# A nanobody against a DUF3572 family protein

The target is a DUF3572 family protein, or possibly one domain of it. The site combines parts of two helices with the loop between them and a stretch near the C-terminus.

Target sequence: MQQDQAEALAVQALAFIASDPELLPRFLSLTGIEADQIRQAAREPGFLAGVLQFILAHEPTLIRFSEETQTDPALVSRALNALPFGDNRYEQSI

Starting nanobody: DVQLVESGGGLVQPGGSLRLSCAASESISGIFRLAWYRQGPGEQRELVAVIKFLGRTEYADSVKGRFTISRDNAKNMVYLLMSNLRPEDTAVYYCNRDPNAPWGQGTQVTVSS

The predicted pose of the binder on its target:
């Protein structure tokens, strides 16, 4: 998976989070940012990888994202691996 | 997966200071939340300090004003600066991103006269 494809998927995941009245507050609490700081935060190294990690960390959220966007859940994990500062959680380090 | 290794513990007198270090095996730039925990003798592990993506910090009441958490994303390091240490701060200290992630061995801090 190319990096620009992975970035596009991560931006789609961010939009999915931002449109959900239950996910958005949890995301803001976890990141420690305010809603009006999302654009600033998205420019920081590692933010998009962190967005995909947020989706991957909770299976019901991953399933819902995959169904709503017609995205294979395995592509989300591969996108994380293709991003700068992406973490190969549970795939290579174990 | 990122591994976090704690160091910097030791024996210190009451009122003393220590700086704990947490070295990450991979980049921490994409990790939204990093924290220090501690476990005293016969006690459950408790949250001590949290640092979030843009540097916002949170502290347990018992350490507020005495401990400072920081992160250096370029060096893949998390730190805990402990000042004015008390005997009740004696514990094994752990660095982790969340309670469900694998725990390291920790670093022992002993505050004793």
């Amino acid at each position: 998976m190319q990096q620009d494809q992975a970035e596009a998927l991560a931006v789609q995941a961010l939009a999915f989070i931002a449109s959900d009245p239950e996910l958005l507050p949890r995301f803001l609490s976890l990141t420690g940012i305010e809603a009006d700081q999302i654009r600033q935060a998205a420019r920081e190294p590692g933010f998009l990888a962190g967005v995909l990690q947020f989706i991957l960390a909770h299976e019901p959220t991953l399933i819902r994202f995959s169904e709503e966007t017609q995205t294979d859940p395995a592509l989300v994990s591969r996108a994380l691996n293709a991003l700068p500062f992406g973490d190969n959680r549970y795939e290579q380090s174990i | 997966d990122v591994q976090l290794v704690e160091s910097g513990g030791g024996l210190v007198q009451p009122g003393g200071s220590l700086r704990l270090s947490c070295a990450a095996s991979e980049s921490i730039s994409g990790i939204f939340r990093l924290a220090w925990y501690r476990q005293g003798p016969g006690e459950q592990r408790e949250l001590v300090a949290v640092i979030k993506f843009l540097g916002r910090t949170e502290y347990a009441d018992s350490v507020k004003g005495r401990f400072t958490i920081s992160r250096d994303n370029a060096k893949n390091m998390v730190y805990l600066l402990m000042s004015n240490l008390r005997p009740e701060d004696t514990a094994v200290y752990y660095c982790n991103r969340d309670p469900n992630a694998p725990w390291g061995q920790g670093t022992q801090v002993t505050v004793s006269s």

Both chains are numbered sequentially, without an antibody numbering scheme. All structures and outcomes here are computed, and no affinity is measured. Each candidate is built on, and compared with, the best design so far, called the baseline. Substitutions always refer to the nanobody.

## The CDR1 and CDR2 contacts

S27T alters a CDR1 serine lying against the target's Phe85. The substitution is computed to be unfavorable, and the serine stays. Threonine reaches the same ring, so the contacts do not explain the loss.

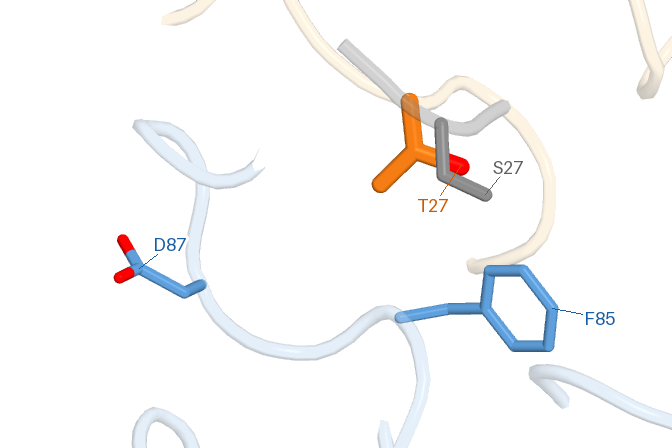
S27T beside target Phe85 and Asp87, with the old side chain gray, the new one orange and target residues blue. Throughout, dashed lines are the polar contacts of just the one model drawn; only those that persist from model to model count as bonds in the text.

F32Y adds a hydroxyl to the CDR1 ring nestled among the target's Phe27, Leu30, Thr31, Phe47, Gly50 and Val51. This is expected to reduce affinity sharply. No reliable binding mode emerges, perhaps because this largely nonpolar pocket offers neither room nor a partner for the hydroxyl.

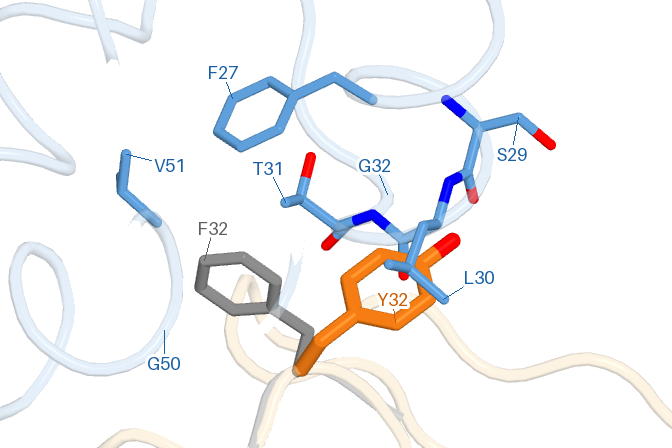
F32Y, laid onto the earlier pose, among target Phe27, Leu30, Thr31, Gly50 and Val51.

In CDR2, K52I replaces a lysine that hydrogen-bonds to the backbone of target Ser29 and rests on target Thr31 and Gly32. The change is computed to be strongly unfavorable, and the nanobody cannot be placed with confidence. Isoleucine has no side-chain donor, and losing that backbone bond is a likely cause.

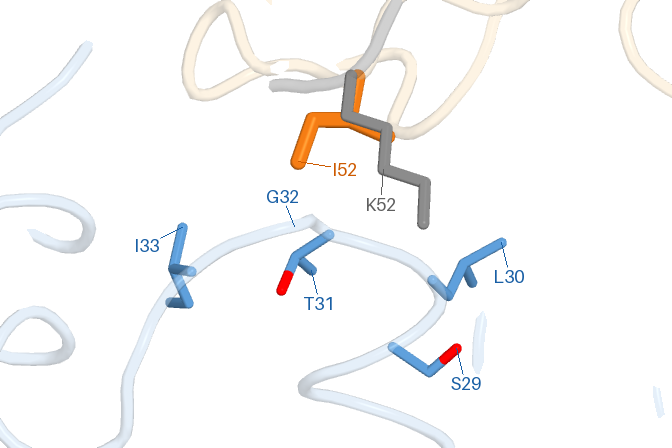
K52I, laid onto the earlier pose, beside target Ser29, Thr31 and Gly32.

## CDR1 from position 29 to 32

S29Y enlarges another serine that touches the target's Phe85. It is expected to enhance affinity and becomes the baseline. Tyrosine keeps that contact and adds target Pro45, probably helping by bridging two separate loops.

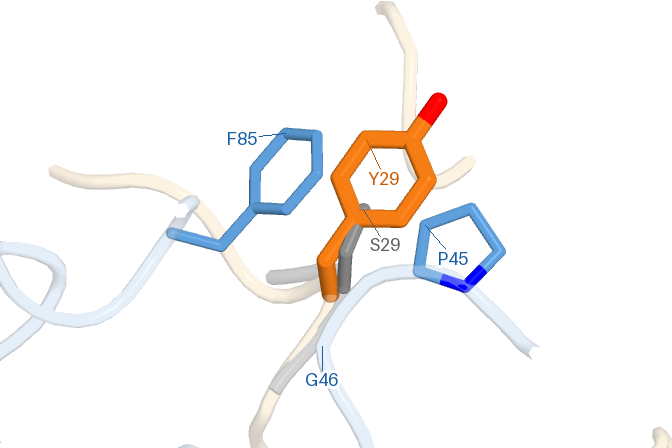
S29Y with target Pro45, Gly46 and Phe85.

Y29T swaps that tyrosine, which sits against target Pro45 and Phe85, for a small branched residue. The result is computed to be about neutral, and tyrosine is retained. Threonine touches both partners too, so an aromatic ring appears unnecessary.

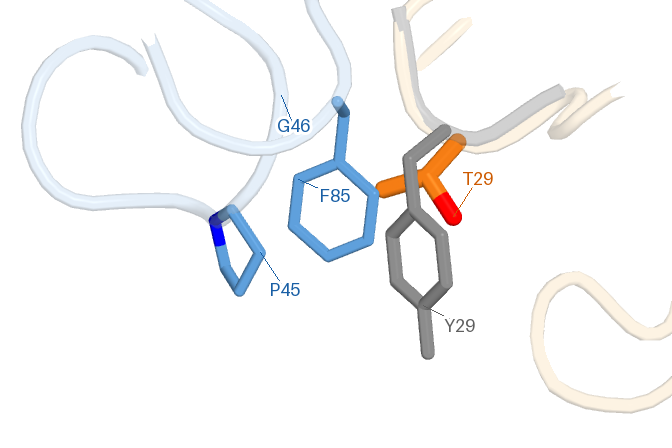
Y29T with target Pro45, Gly46 and Phe85.

F32M puts a flexible chain in place of the ring in the pocket around target Leu30 and Phe47. Affinity is expected to fall steeply, and the model finds no convincing pose. Methionine is hydrophobic, so the likely deficit is the flat, rigid shape of phenylalanine.

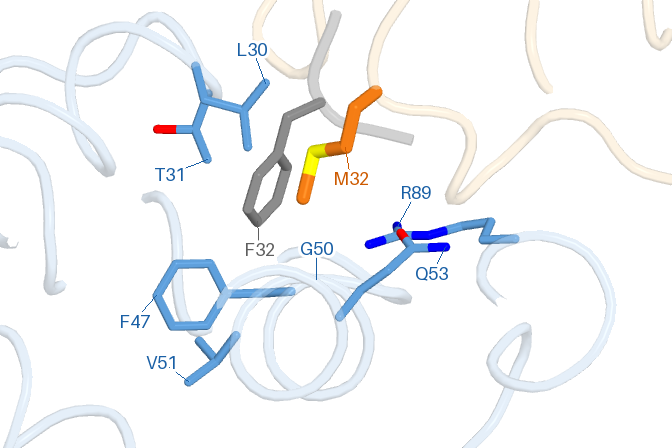
F32M near target Leu30, Thr31, Phe47, Gly50 and Val51.

Y29F/G30Y/I31V changes three neighbors. Tyr29 contacts the target's Pro45 and Phe85, Gly30 grazes the target's Gly46, Gly50 and Gln53, and Ile31 has no consistent partner. Together they are computed to be highly unfavorable, leaving the placement uncertain. A tyrosine at position 30 might crowd the target helix, but no single substitution can be blamed.

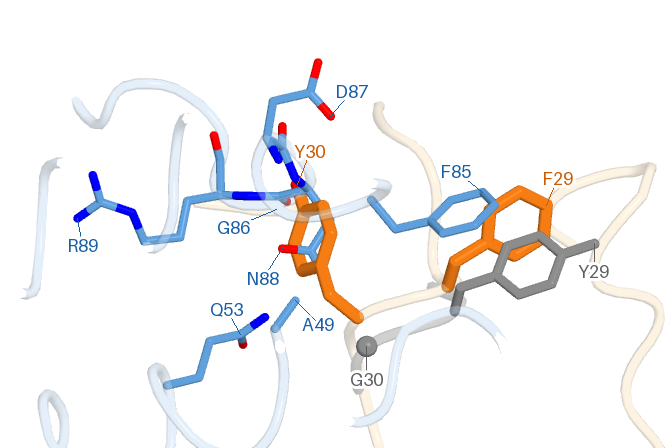
G30Y and Y29F, laid onto the earlier pose, near target Ala49, Gln53, Phe85 and Asp87.

Y29I makes the contact with target Pro45 and Phe85 purely aliphatic. It is expected to reduce affinity greatly, with no dependable pose. Branching alone is an unlikely cause, since threonine is tolerated. Serine, threonine and tyrosine share a hydroxyl, so polarity may matter, although none shows a side-chain hydrogen bond to the target.

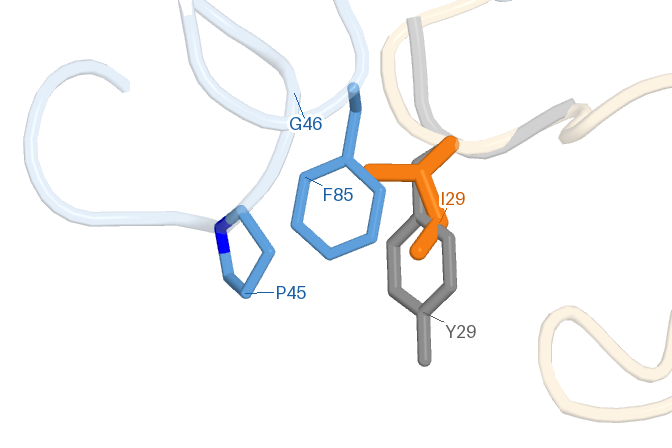
Y29I, laid onto the earlier pose, with target Pro45, Gly46 and Phe85.

I31R introduces a charge where isoleucine makes no lasting target contact. This candidate is computed to be unfavorable, so the baseline still carries only S29Y. Arginine merely brushes target Gln53, and the loss may instead reflect a role for isoleucine in shaping CDR1.

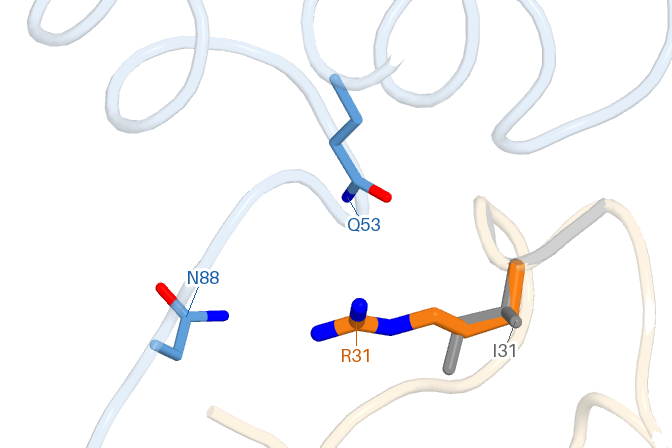
I31R near target Gln53 and Asn88.

## CDR2 and the loop between the helices

L54K replaces a CDR2 leucine that leans on the target's Ile33. The substitution is computed to be very unfavorable and is dropped. Lysine keeps that contact and forms a salt bridge with target Glu44, while the nanobody's Phe53 loses touch with target Gly46. The ion pair may not repay the cost of confining a long, charged chain.

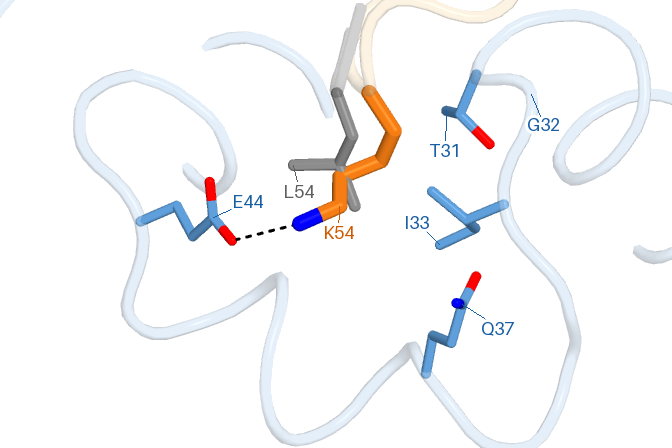
L54K with target Gly32, Ile33 and Glu44.

L54S shortens the same leucine beside target Ile33. Affinity is expected to rise, and the serine joins the baseline. It lies against target Gly32 and Ile33, hydrogen-bonds to the backbone of target Thr31 and Gly32, and adds a main-chain bond to Thr31. Farther off, the nanobody's Glu26 gains a bond to the backbone of target Arg89. The Gly46 contact disappears here too, so it hardly explains the lysine result. A small polar residue probably fits this exposed backbone best.

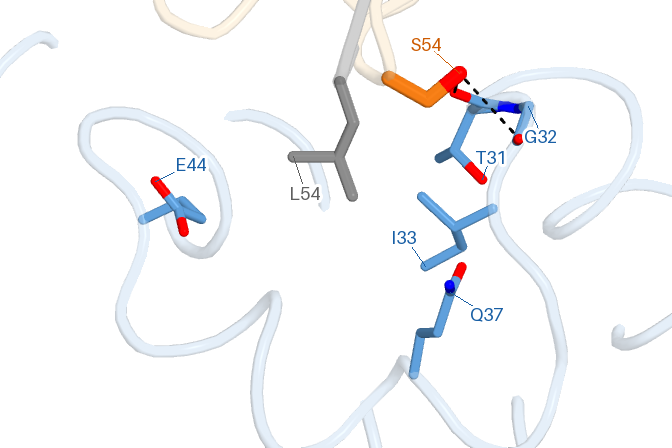
L54S with target Thr31, Gly32 and Ile33.

## CDR3 and the middle of CDR1

I31P/D98Y/N100R alters Ile31, now just skimming target Asn88, and two CDR3 residues without persistent contacts. The combination is expected to reduce affinity and is set aside. The nanobody binds in a different pose, with Pro31 against target Ala41, Glu44 and Phe47. Tyr98 meets target Leu30, Thr31 and Gly50 and hydrogen-bonds to the backbone of target Gly50 and Phe54, while Arg100 pairs with target Glu91. Tyr98 thus takes over part of the pocket used by the nanobody's Phe32, apparently a poor trade, though the three effects cannot be separated.

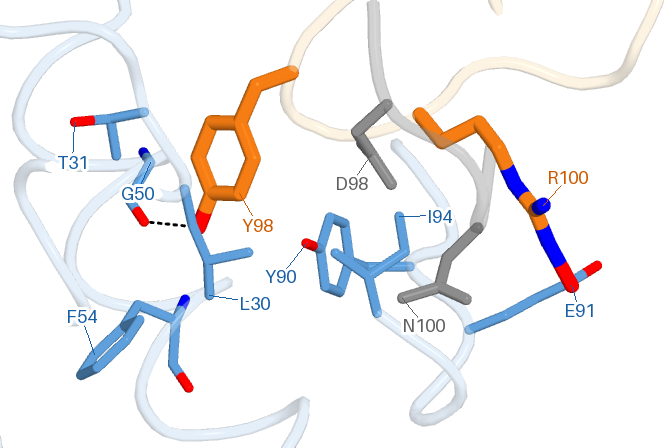
D98Y and N100R near target Leu30, Gly50, Phe54 and Glu91, with the old nanobody laid onto the new pose.

I31G removes the side chain of a residue that only grazes target Asn88. A large reduction in affinity is expected, and no trustworthy pose remains. So faint a contact cannot account for this, which again suggests that isoleucine supports the loop's conformation.

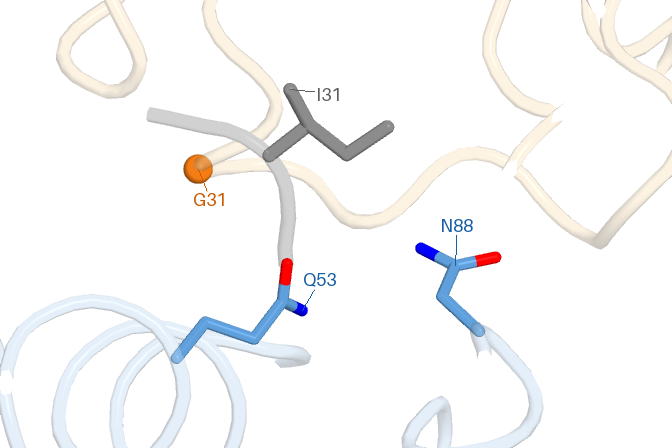
I31G, laid onto the earlier pose, near target Gln53 and Asn88.

F32I exchanges the ring enclosed by target Leu30, Thr31, Phe47 and their neighbors for a branched chain. It is computed to be severely unfavorable, with no well-defined complex. Taken with tyrosine and methionine, this suggests the pocket selects for both the shape and the nonpolar character of phenylalanine.

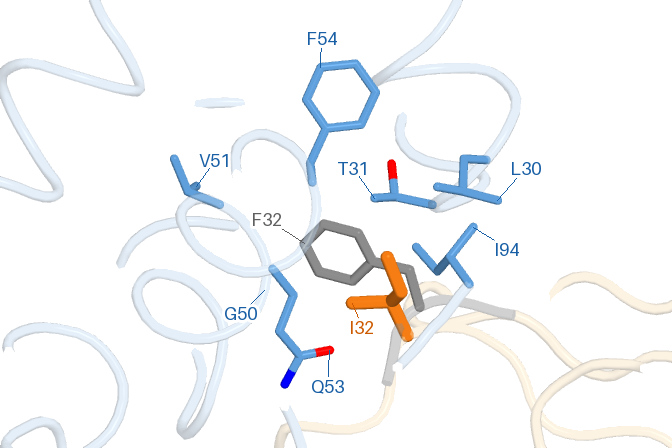
F32I near target Leu30, Thr31, Gly50 and Val51.

G30N adds a side chain to a glycine in light contact with the target's Gly46, Gly50, Gln53 and Phe85. The substitution is computed to be favorable and enters the baseline. Asparagine settles against target Gly46 and Ala49 and hydrogen-bonds to the backbone of target Phe85, while the nanobody's Glu26 loses its bond to target Arg89. The compact amide probably fills a gap and ties the helix to the neighboring loop.

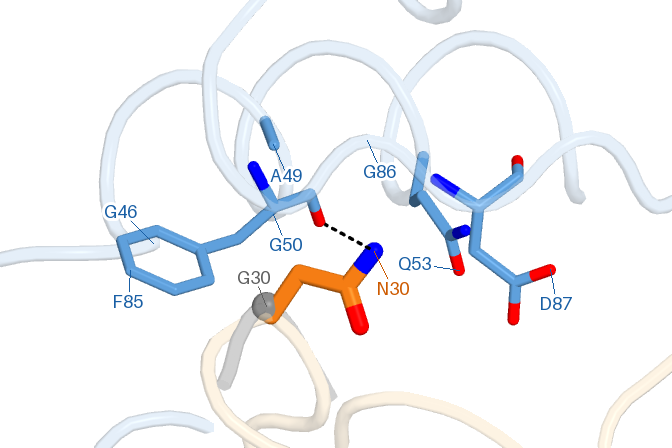
G30N with target Gly46, Ala49 and Phe85.

## Around the target's Thr31 and Phe85

S27N/K52R/P99E spans all three CDRs. Ser27 now only brushes target Phe85, Lys52 bonds to the backbone of target Ser29 beside Thr31 and Gly32, and Pro99 has no stable contact. The set is expected to enhance affinity, and all three are carried forward. Asn27 sits more fully on Phe85, and Glu99 finds no regular partner. Arg52 keeps the lysine's contacts, packs against target Ser29 and adds a bond to the backbone of target Leu30. Guanidinium suits neighboring carbonyls at a helix end, but its share of the gain is unknown.

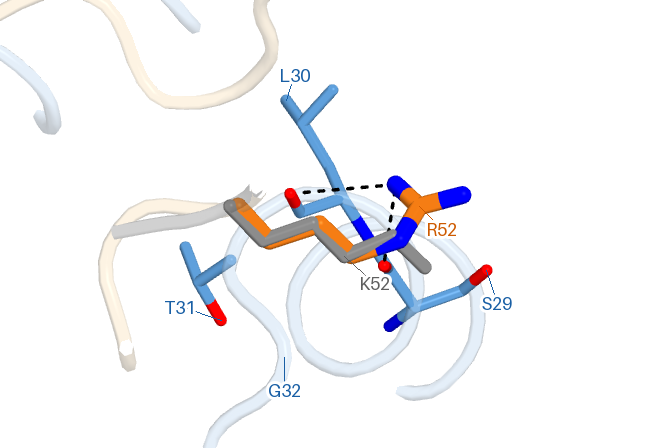
K52R with target Ser29, Leu30, Thr31 and Gly32.

F53L replaces a CDR2 ring that lies on target Thr31, Glu44 and Phe47, with a main-chain bond to Thr31. It is expected to reduce affinity substantially, so phenylalanine stays. Leucine keeps the bond and the Thr31 and Phe47 contacts but misses Glu44. The nanobody's Arg52 also stops packing on target Ser29, and its Ser54 loses a bond to Thr31. The ring probably helps seat the whole CDR2 turn.

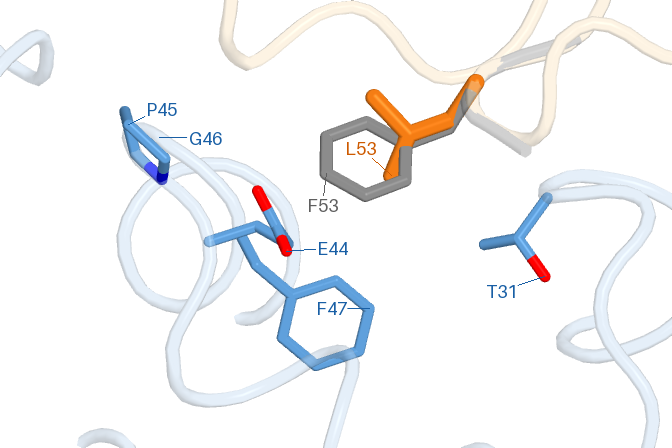
F53L with target Thr31, Glu44 and Phe47.

## What this target wants from a binder

The best design carries S27N/S29Y/G30N/K52R/L54S/P99E. It has a confidently modelled interface and is expected to bind far more strongly than the starting nanobody.

Final nanobody: DVQLVESGGGLVQPGGSLRLSCAASENIYNIFRLAWYRQGPGEQRELVAVIRFSGRTEYADSVKGRFTISRDNAKNMVYLLMSNLRPEDTAVYYCNRDENAPWGQGTQVTVSS

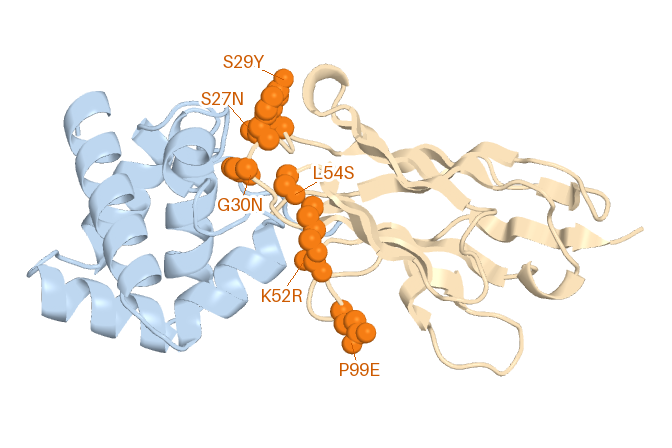
The final complex, with the target pale blue, the nanobody pale orange and side chains that differ from the start as orange spheres.

The predictions favor two phenylalanines on the nanobody: Phe32 in the nonpolar pocket between the helices, and Phe53 against target Thr31 and Phe47. Around them, they favor hydrogen bonds to the target's backbone from Ser29 to Gly32, made by a long basic residue at nanobody position 52 and a small hydroxyl-bearing one at 54. The nanobody's Arg56 keeps a salt bridge to target Glu34, though its contribution is untested.

Toward target Phe85, the predictions favor tyrosine or threonine at nanobody position 29 and asparagine at 30, with Ile31 kept as a likely loop support. Asn27, Arg52 and Glu99 are supported only as a set.

They disfavor replacing either phenylalanine, placing isoleucine at 29 or 52, and putting threonine at 27. They also argue against adding charge just to gain an ion pair, since both candidates with a new salt bridge are expected to reduce affinity.